Interviewer: The target is an integrase DNA-binding domain-containing protein from Acidobacteriaceae, and the binder is an antibody Fv with a heavy chain (HC) and a light chain (LC).
Target sequence: MELTIKEIENAKPRDKRYKMADGGGVCLLISPSGAKLWVWRYRIGGAEKNMAFGEYLLVTLKEARELHFAARKTLDSGIDPMAELPNAFLS
Starting binder: VH: EVQLVESGGSVVQPGRALRLSCAASGISISINIMYWVRQAPGKGLEWLGYILPLGGNTYYADSVKGRFTISRDNSKNTLYLQMNSLRIEDTAVYYCAKINPLRPLDEPEERVWGQGTTVTVSS VL: QSVLTQPRSVSGSPGQSVTISCTGTSSGVGGYFYVSWYQQHPGKAPKFMIYDTSIRASGVPDRFSGSKSGNTASLIISGLQAEDEADYYCSSIISGGEEVFGGGTQLTVL

Computed backbone of the complex, before any changes:
């Protein structure tokens, strides 16, 4: 289920950090301070990996989805986006 | 290793223009939020604006809006600050910075600043 | 508009602890207050020290720590050393991605 801006802005911190899913392995990680971080979980070569895309205030919902699309395209080509960060996002 | 190197600072007269460059290595500027920040002599830090990843939308502080333009050249991995209609109060050290790096989640965040380039506006 | 207020100066002796405060209004995503801290030696670029109020950036010694209570964040430097003499800035990112800096605090090590 895709996140809305209203859901993101209404999200309250808890005693422990938690995740709100946006889809495709992308989630918003909510810290106890109230800080919100974009995270993408993916698999390559049987290994699970997690990449941060940046803090919500600096990286908008639209941009997080754009970063995910670009990283997914690299992953689908057989290249680990984390191992090729400078090149992973060149289109 | 991410490295940012500013250049183009000089002494110029009021009303003139100057373009600053920020050459990046170790990361692609097209996929990062890039900031410009300045510091007048003996003063604090002042955010000037930023350029968003991918689409390249820009935002500016009110103090420079309409006079300064942030742009980038992805083929040279270089960020620019075009400064027009320079004023004496624009005298400062100008820093570029990367604020929200792409990173593995289990590593601490890093924010990278260049060493700065000095602009002096005087008659 | 959010303003981050810092004392103009603080001082301490080697081996002591000092605290630098940063007071703001609750603004940011969801109205929660959290800050970053930067260290700046004379003639050098700011160095990123702490983010999300209390998380140390890479390579920052654990004698630097951060906390908050309400709308006041604190940078705590324990075991004060001569090289800690510098200017310290808090910052917060507000709606629209703008970064707001405090006025800076000059730390003198006596």
Everything said here about structure or binding comes from computed predictions; none of it has been measured in an experiment. The first variant carries LC Phe33Tyr. What does the old residue do?

Designer: Numbering simply runs in order along each chain. LC Phe33 sits in CDR1 and only grazes the target's Ser33. The edit adds a hydroxyl to the ring. The variant is predicted to stabilize the complex, so it becomes the reference. The contacts don't show why: Tyr33 grazes the same serine, and elsewhere HC Ile31 loses its contact with target Phe89 and LC Tyr32 its contact with target Gly34.

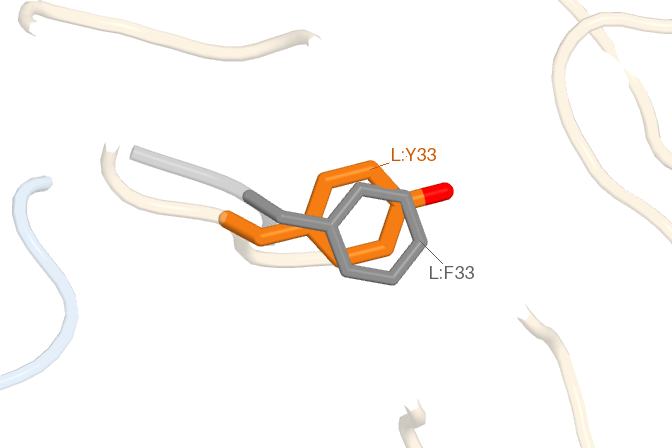
LC Phe33Tyr, with the old side chain in gray and the new one in orange; target residues would be blue, but none is close enough to be drawn. These views use one predicted model apiece and draw its polar contacts as dashes; a bond that most other predictions lack is treated as absent in the text.

Interviewer: Now two heavy-chain edits together, HC Ile31Leu + Pro53Ile. What do those positions touch beforehand?

Designer: In the reference, HC Ile31, in CDR1, rests against target Leu85. HC Pro53, in CDR2, has only a marginal contact with target Leu67. With both edits in place, predicted binding is improved, and the pair is carried forward. Leu31 now lies against target Pro86, and Ile53 makes a proper contact with Leu67. A likely reason is that Ile53 offers more greasy surface to a greasy neighbor, but the edits arrive together, so neither can claim the gain.

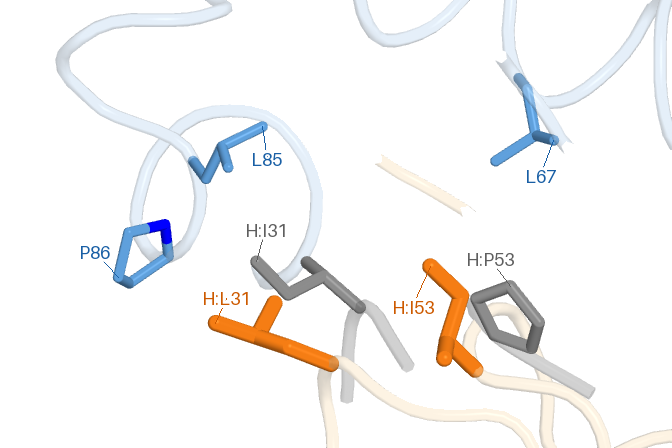
HC Ile31Leu + Pro53Ile, shown with target residues Leu67, Leu85 and Pro86.

Interviewer: Back to the light chain, with LC Thr53Asp. What is there to lose?

Designer: Very little direct contact. LC Thr53, in CDR2, just brushes target Ser33. The edit swaps a small neutral side chain for a negatively charged one. Predicted binding is unchanged, and the reference stays as it is. Asp53 brushes the same serine. The H-bond between HC Asn57 and target Glu63 disappears from the model, without a visible penalty. The position probably tolerates the charge because it touches so little.

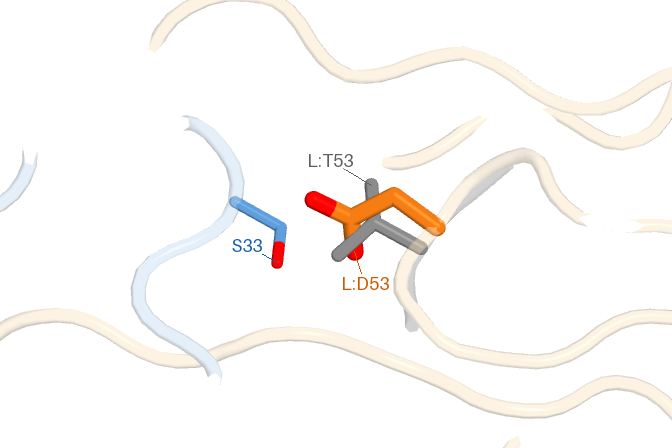
LC Thr53Asp, shown with target residue Ser33.

Interviewer: HC Leu102Ile moves us to CDR3. What surrounds that leucine?

Designer: A greasy patch: HC Leu102 packs against target Phe53, Leu67 and Phe89. Isoleucine is the same size, but branches differently. The variant scores no real change in predicted binding, so the reference keeps its leucine. Ile102 holds on to Leu67 and Phe89 and trades Phe53 for target Met51. Contacts from HC Leu31 to Pro86 and from HC Asn57 to Glu63 drop out. Similar size and greasiness probably explain the tie.

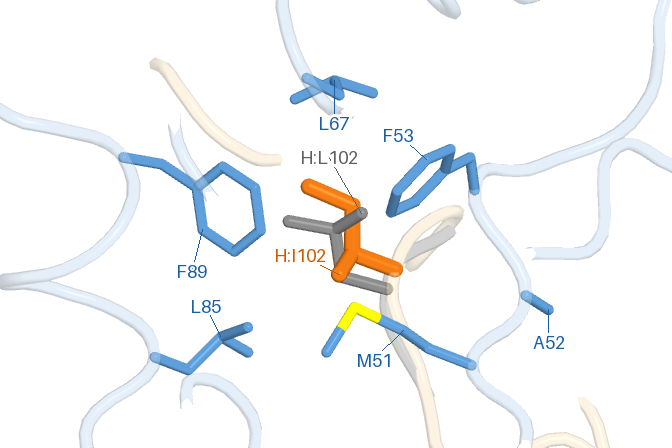
HC Leu102Ile, shown with target residues Met51, Ala52, Phe53, Leu67, Leu85 and Phe89.

Interviewer: The same position again, with a light-chain partner: HC Leu102Tyr + LC Tyr33Asp.

Designer: So the leucine on that greasy patch becomes a larger ring with a hydroxyl, while LC Tyr33, which only grazes target Ser33, becomes acidic. The variant is predicted to destabilize the complex severely, and the reference is kept. Tyr102 actually reaches Met51, Phe53, Leu67 and Pro86 on the target, but HC Leu31 loses Pro86, HC Asn57 loses Glu63 and LC Tyr32 loses Lys12. The bulky, partly polar Tyr102 may suit this greasy site poorly, though LC Tyr33Asp could share the blame.

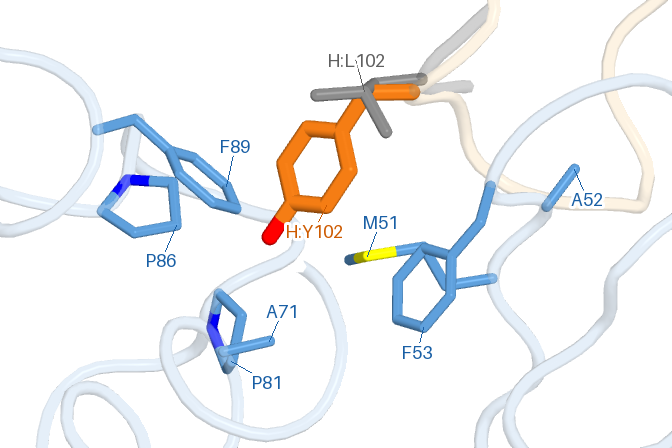
HC Leu102Tyr from the paired variant, shown with target residues Met51, Ala52, Phe53, Ala71, Pro81, Pro86 and Phe89.

Interviewer: Then HC Tyr50Trp + LC Tyr32Met. What are those two tyrosines doing?

Designer: HC Tyr50, in CDR2, packs on target Leu58. LC Tyr32, in CDR1, lies against target Lys12 and Pro13. Together the edits leave predicted binding about where it was, and neither is adopted. Trp50 still covers Leu58, as another large aromatic might be expected to. Met32 has no steady contact with the target, and the model doesn't explain why that loss goes unpunished; an offsetting gain from Trp50 can't be ruled out.

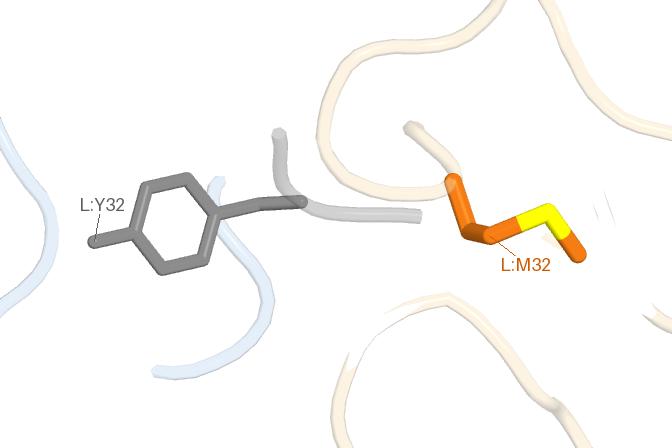
LC Tyr32Met, with the old binder laid onto the new pose; no target residue is close enough to be drawn.

Interviewer: HC Leu105Asn + LC Tyr34Ser comes next. Both old residues sound busy.

Designer: They are. HC Leu105, in CDR3, packs on target Val39 and Asn50, and its backbone H-bonds with the backbone of Asn50. LC Tyr34, in CDR1, packs on target Ser33, Gly34, Ala35 and Glu55 and also H-bonds to Glu55. Predicted binding is sharply reduced, and the reference stands. Asn105 keeps the backbone H-bond but loses Val39; Ser34 keeps Ala35 and the H-bond to Glu55 but little else. Losing greasy and aromatic surface is the probable cause, with no way to divide it between the two.

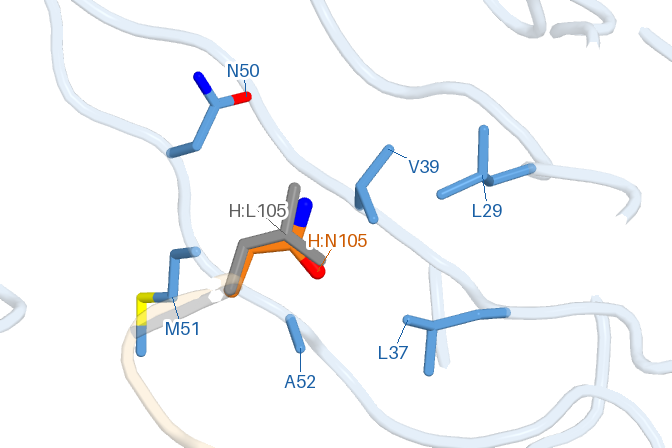
HC Leu105Asn from the paired variant, shown with target residues Leu29, Leu37, Val39, Asn50, Met51 and Ala52.

Interviewer: And HC Tyr59Arg, on its own?

Designer: HC Tyr59 is at the edge of CDR2 and barely meets target Thr60. The edit replaces a ring with a long, positively charged chain. Predicted binding is unchanged, and the tyrosine stays in the reference. Arg59 grazes target Leu57 instead, and the H-bond from HC Asn57 to Glu63 is absent. With so little contact before or after, a flat result is unsurprising.

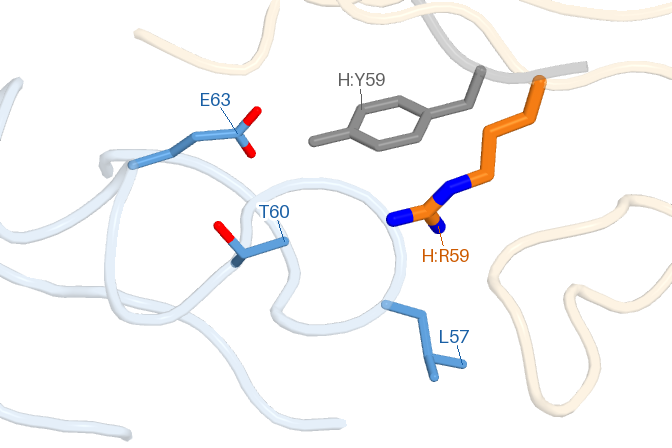
HC Tyr59Arg, shown with target residues Leu57, Thr60 and Glu63.

Interviewer: LC Tyr34Ser returns, now in HC Pro101Thr + LC Tyr34Ser. What does the proline contribute?

Designer: HC Pro101, in CDR3, forms a backbone-to-backbone H-bond with target Gly54. LC Tyr34 has the contacts described before, including the H-bond to Glu55. This variant is predicted to destabilize the complex, and the reference is unchanged. Thr101 preserves the H-bond with Gly54. Ser34 touches only Ala35, and this time the H-bond to Glu55 is gone as well. The small serine probably gives up too much surface, although the threonine's share is unknown.

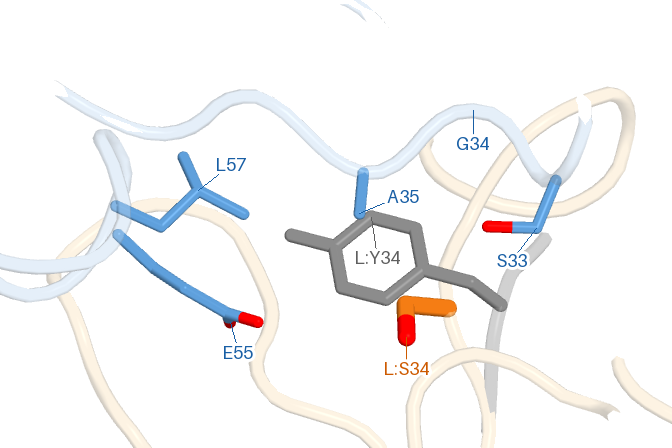
LC Tyr34Ser from the paired variant, shown with target residues Ser33, Gly34, Ala35, Glu55 and Leu57.

Interviewer: HC Leu102Trp puts the largest side chain of all on that greasy patch. How does it fare?

Designer: Leucine there still packs on target Phe53, Leu67 and Phe89. With tryptophan, predicted binding is reduced by a wide margin, and Leu102 remains. Yet the contact list grows: Trp102 touches Met51, Phe53, Leu67, Ala71, Pro81 and Pro86, and its side chain H-bonds to the backbone of Pro81. HC Leu31 loses Pro86. The likely problem is size, and because this edit is alone, the loss belongs to it. More contacts don't guarantee a better prediction.

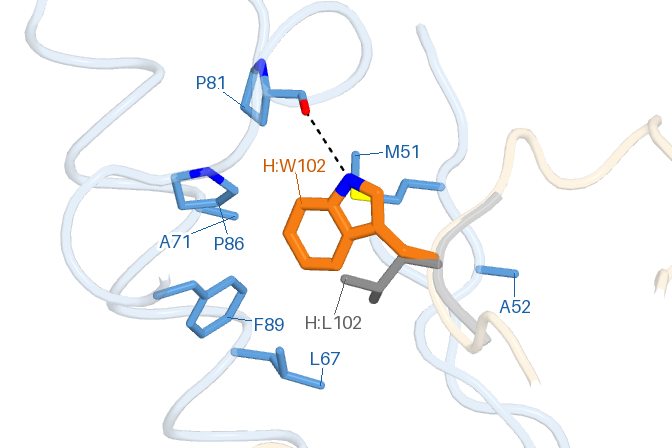
HC Leu102Trp, shown with target residues Met51, Ala52, Leu67, Ala71, Pro81, Pro86 and Phe89.

Interviewer: What about HC Asn57Arg?

Designer: HC Asn57, in CDR2, H-bonds to target Glu63, a contact that comes and goes among the variants. Arginine is longer and positively charged. The variant is predicted to stabilize the complex, and Arg57 joins the reference. It forms a salt bridge with Glu63, and its side chain H-bonds to the backbone of target Leu58. Opposite charges meeting is the natural explanation, and as a single edit it earns the credit.

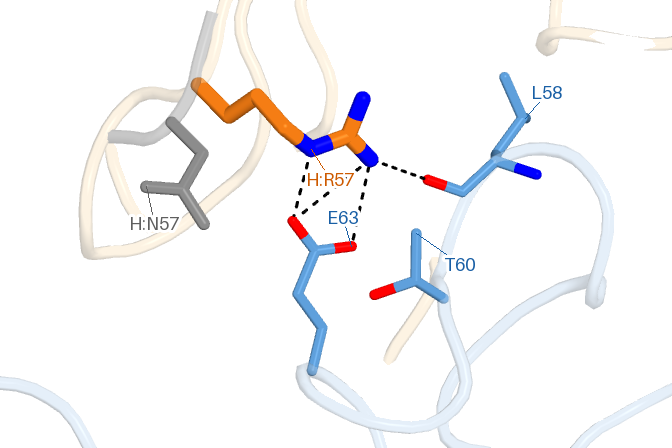
HC Asn57Arg, shown with target residues Leu58, Thr60 and Glu63.

Interviewer: With Arg57 in the reference, consider HC Arg103Thr + Leu105Phe.

Designer: Both are in CDR3. HC Arg103 packs on target Ala52 and shares a backbone-to-backbone H-bond with it. HC Leu105 packs on Val39 and Asn50, with its own backbone H-bond to Asn50. Predicted binding drops heavily, and the reference holds. Both backbone H-bonds survive. Thr103 loses the packing on Ala52, while Phe105 adds target Leu29 and Leu37. Phe105 may be too bulky, or Thr103 too short; the pair can't say which.

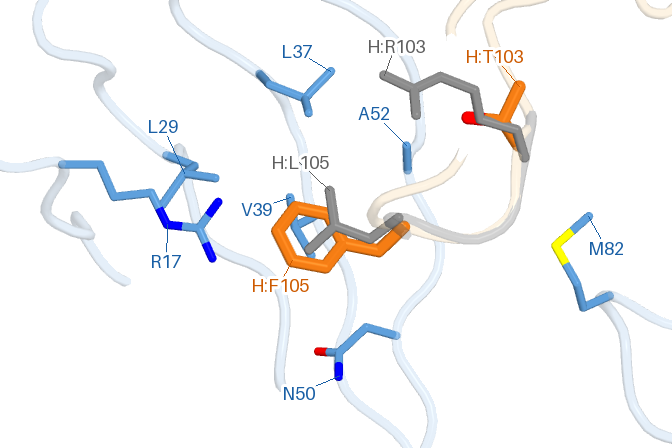
HC Arg103Thr + Leu105Phe, shown with target residues Arg17, Leu29, Leu37, Val39, Asn50, Ala52 and Met82.

Interviewer: Two CDR2 leucines change in HC Leu52Ser + Leu54Arg. What do they cover?

Designer: HC Leu52 packs on target Glu63, and HC Leu54 on target Leu67. Replacing both with polar residues leaves predicted binding unchanged, and the leucines stay. Ser52 merely skims Glu63; Arg54 skims Glu66, Leu67 and Ala70. HC Arg57 picks up target Thr60, while HC Leu31 loses Leu85. Arg54's positive charge near Glu66 may offset some lost greasy contact, but that is a guess.

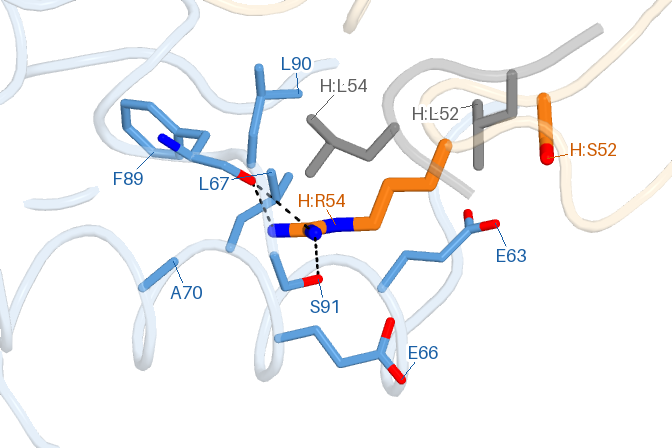
HC Leu52Ser + Leu54Arg, shown with target residues Glu63, Glu66, Leu67, Ala70, Phe89, Leu90 and Ser91.

Interviewer: HC Pro104Ile + LC Ser95Gly spans both chains. What do the originals touch?

Designer: HC Pro104, in CDR3, packs on target Met82; LC Ser95, also in CDR3, only skims target Leu57. The variant is predicted to destabilize the complex, so neither edit is kept. The contacts don't explain it. Ile104 still packs on Met82, Gly95 still skims Leu57, and HC Asp106 even gains a salt bridge with target Arg17. HC Arg103 does lose its packing on Ala52, but that alone proves little.

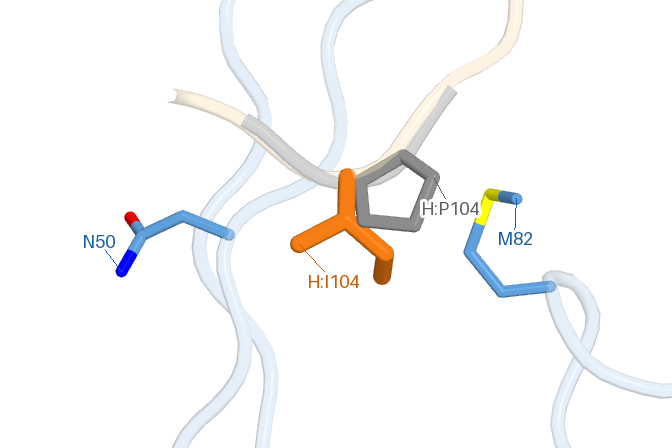
HC Pro104Ile from the paired variant, shown with target residues Asn50 and Met82.

Interviewer: HC Leu54Ile revisits CDR2 with a gentler swap.

Designer: Leu54 rests on target Leu67, and isoleucine is equally greasy and equally large. Predicted binding is level with the reference, which keeps leucine. Ile54 packs on the same Leu67, so the like-for-like chemistry is a sufficient explanation.

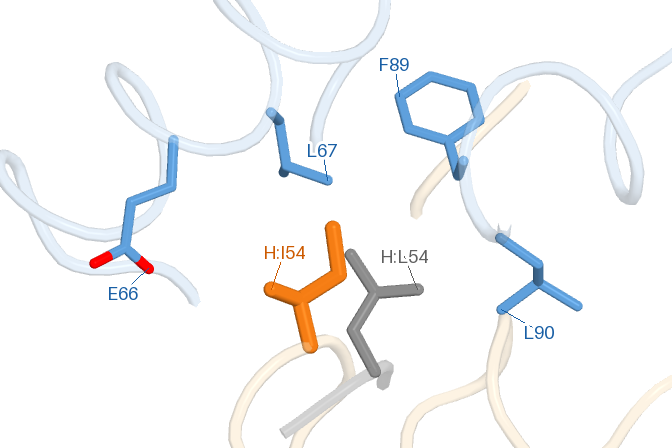
HC Leu54Ile, shown with target residues Glu66, Leu67, Phe89 and Leu90.

Interviewer: And LC Ile93Tyr?

Designer: LC Ile93, in CDR3, packs on target Leu57 and Leu58. Tyrosine brings an aromatic ring and a hydroxyl. The prediction doesn't separate the two versions, and Ile93 stays. Tyr93 packs on the same two leucines, so either side chain seems able to cover them.

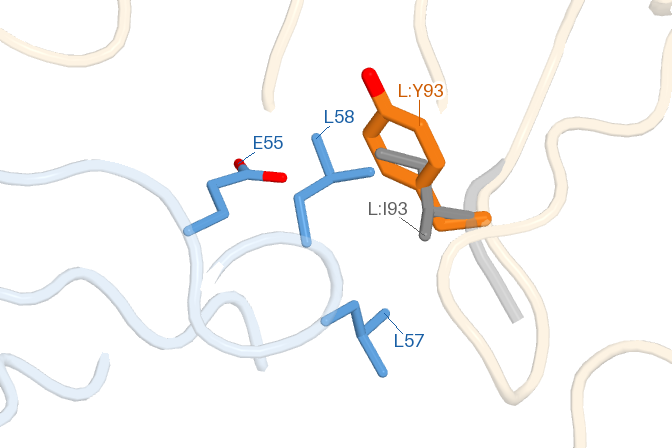
LC Ile93Tyr, shown with target residues Glu55, Leu57 and Leu58.

Interviewer: HC Leu31Ile + Arg103Asp pairs CDR1 with CDR3. What is at stake?

Designer: HC Leu31 packs on target Leu85, Pro86, Phe89 and Leu90. HC Arg103 packs on Ala52 and holds the backbone H-bond there. The variant is predicted to destabilize the complex drastically, and the reference is retained. The model can't place this binder reliably, so its new contacts can't be read. Reversing the charge at 103 is a plausible culprit, but the edits aren't separated.

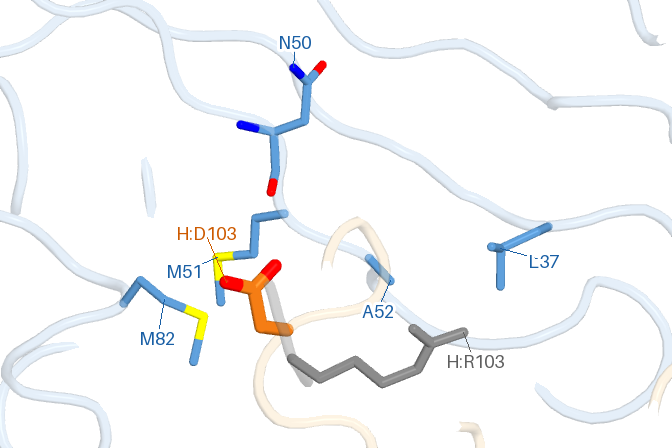
HC Arg103Asp from the paired variant, laid onto the earlier design's pose, with target residues Leu37, Asn50, Met51, Ala52 and Met82.

Interviewer: Which design is the overall best, then?

Designer: The reference carrying LC Phe33Tyr and HC Ile31Leu + Pro53Ile + Asn57Arg. Its predicted binding is improved by a large margin over the start.
Final binder: VH: EVQLVESGGSVVQPGRALRLSCAASGISISLNIMYWVRQAPGKGLEWLGYILILGGRTYYADSVKGRFTISRDNSKNTLYLQMNSLRIEDTAVYYCAKINPLRPLDEPEERVWGQGTTVTVSS VL: QSVLTQPRSVSGSPGQSVTISCTGTSSGVGGYYYVSWYQQHPGKAPKFMIYDTSIRASGVPDRFSGSKSGNTASLIISGLQAEDEADYYCSSIISGGEEVFGGGTQLTVL

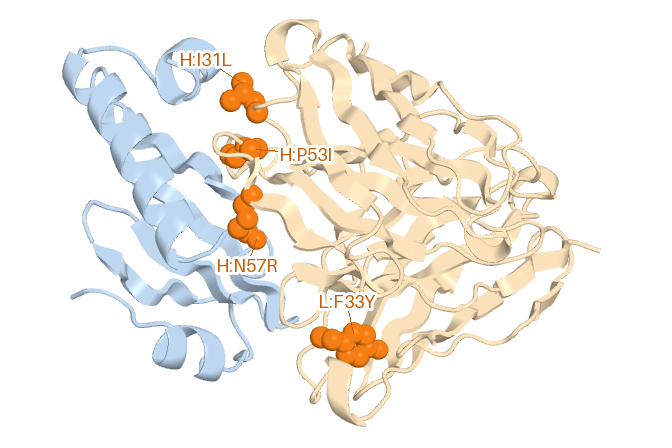
The whole final complex, with the target in pale blue, the binder in pale orange, and the side chains that differ from the start as orange spheres.

Interviewer: What does this target want from a binder?

Designer: The predictions favor a medium-sized greasy side chain at HC 102, facing Phe53, Leu67 and Phe89 on the target. Leucine and isoleucine tie there; tryptophan alone does great harm, and tyrosine does badly in a pair. Avoid large aromatics.

At HC 57, they favor a positive charge facing target Glu63, the clearest single lesson. Greasy residues at HC 31 and 53 suit target Leu67 and the Leu85 to Leu90 stretch, though their gain is shared.

Keep HC Leu105 and Arg103. Every variant that changes either does far worse, but always with a second edit, so the individual costs are unknown. The same caution applies to LC Tyr34, which covers Ala35 and Glu55: serine there accompanies a loss both times. HC Pro104 is also safer left alone, with its role unproven.

LC 33 favors tyrosine over phenylalanine, for reasons the contacts don't reveal. HC 54 and 59, and LC 53 and 93, have room for change, since single edits there leave predicted binding level. HC 50 and 52 and LC 32 look tolerant too, but only in paired variants.

Above all, don't chase contact for its own sake: at HC 102, the side chain that touches more of the target fares far worse.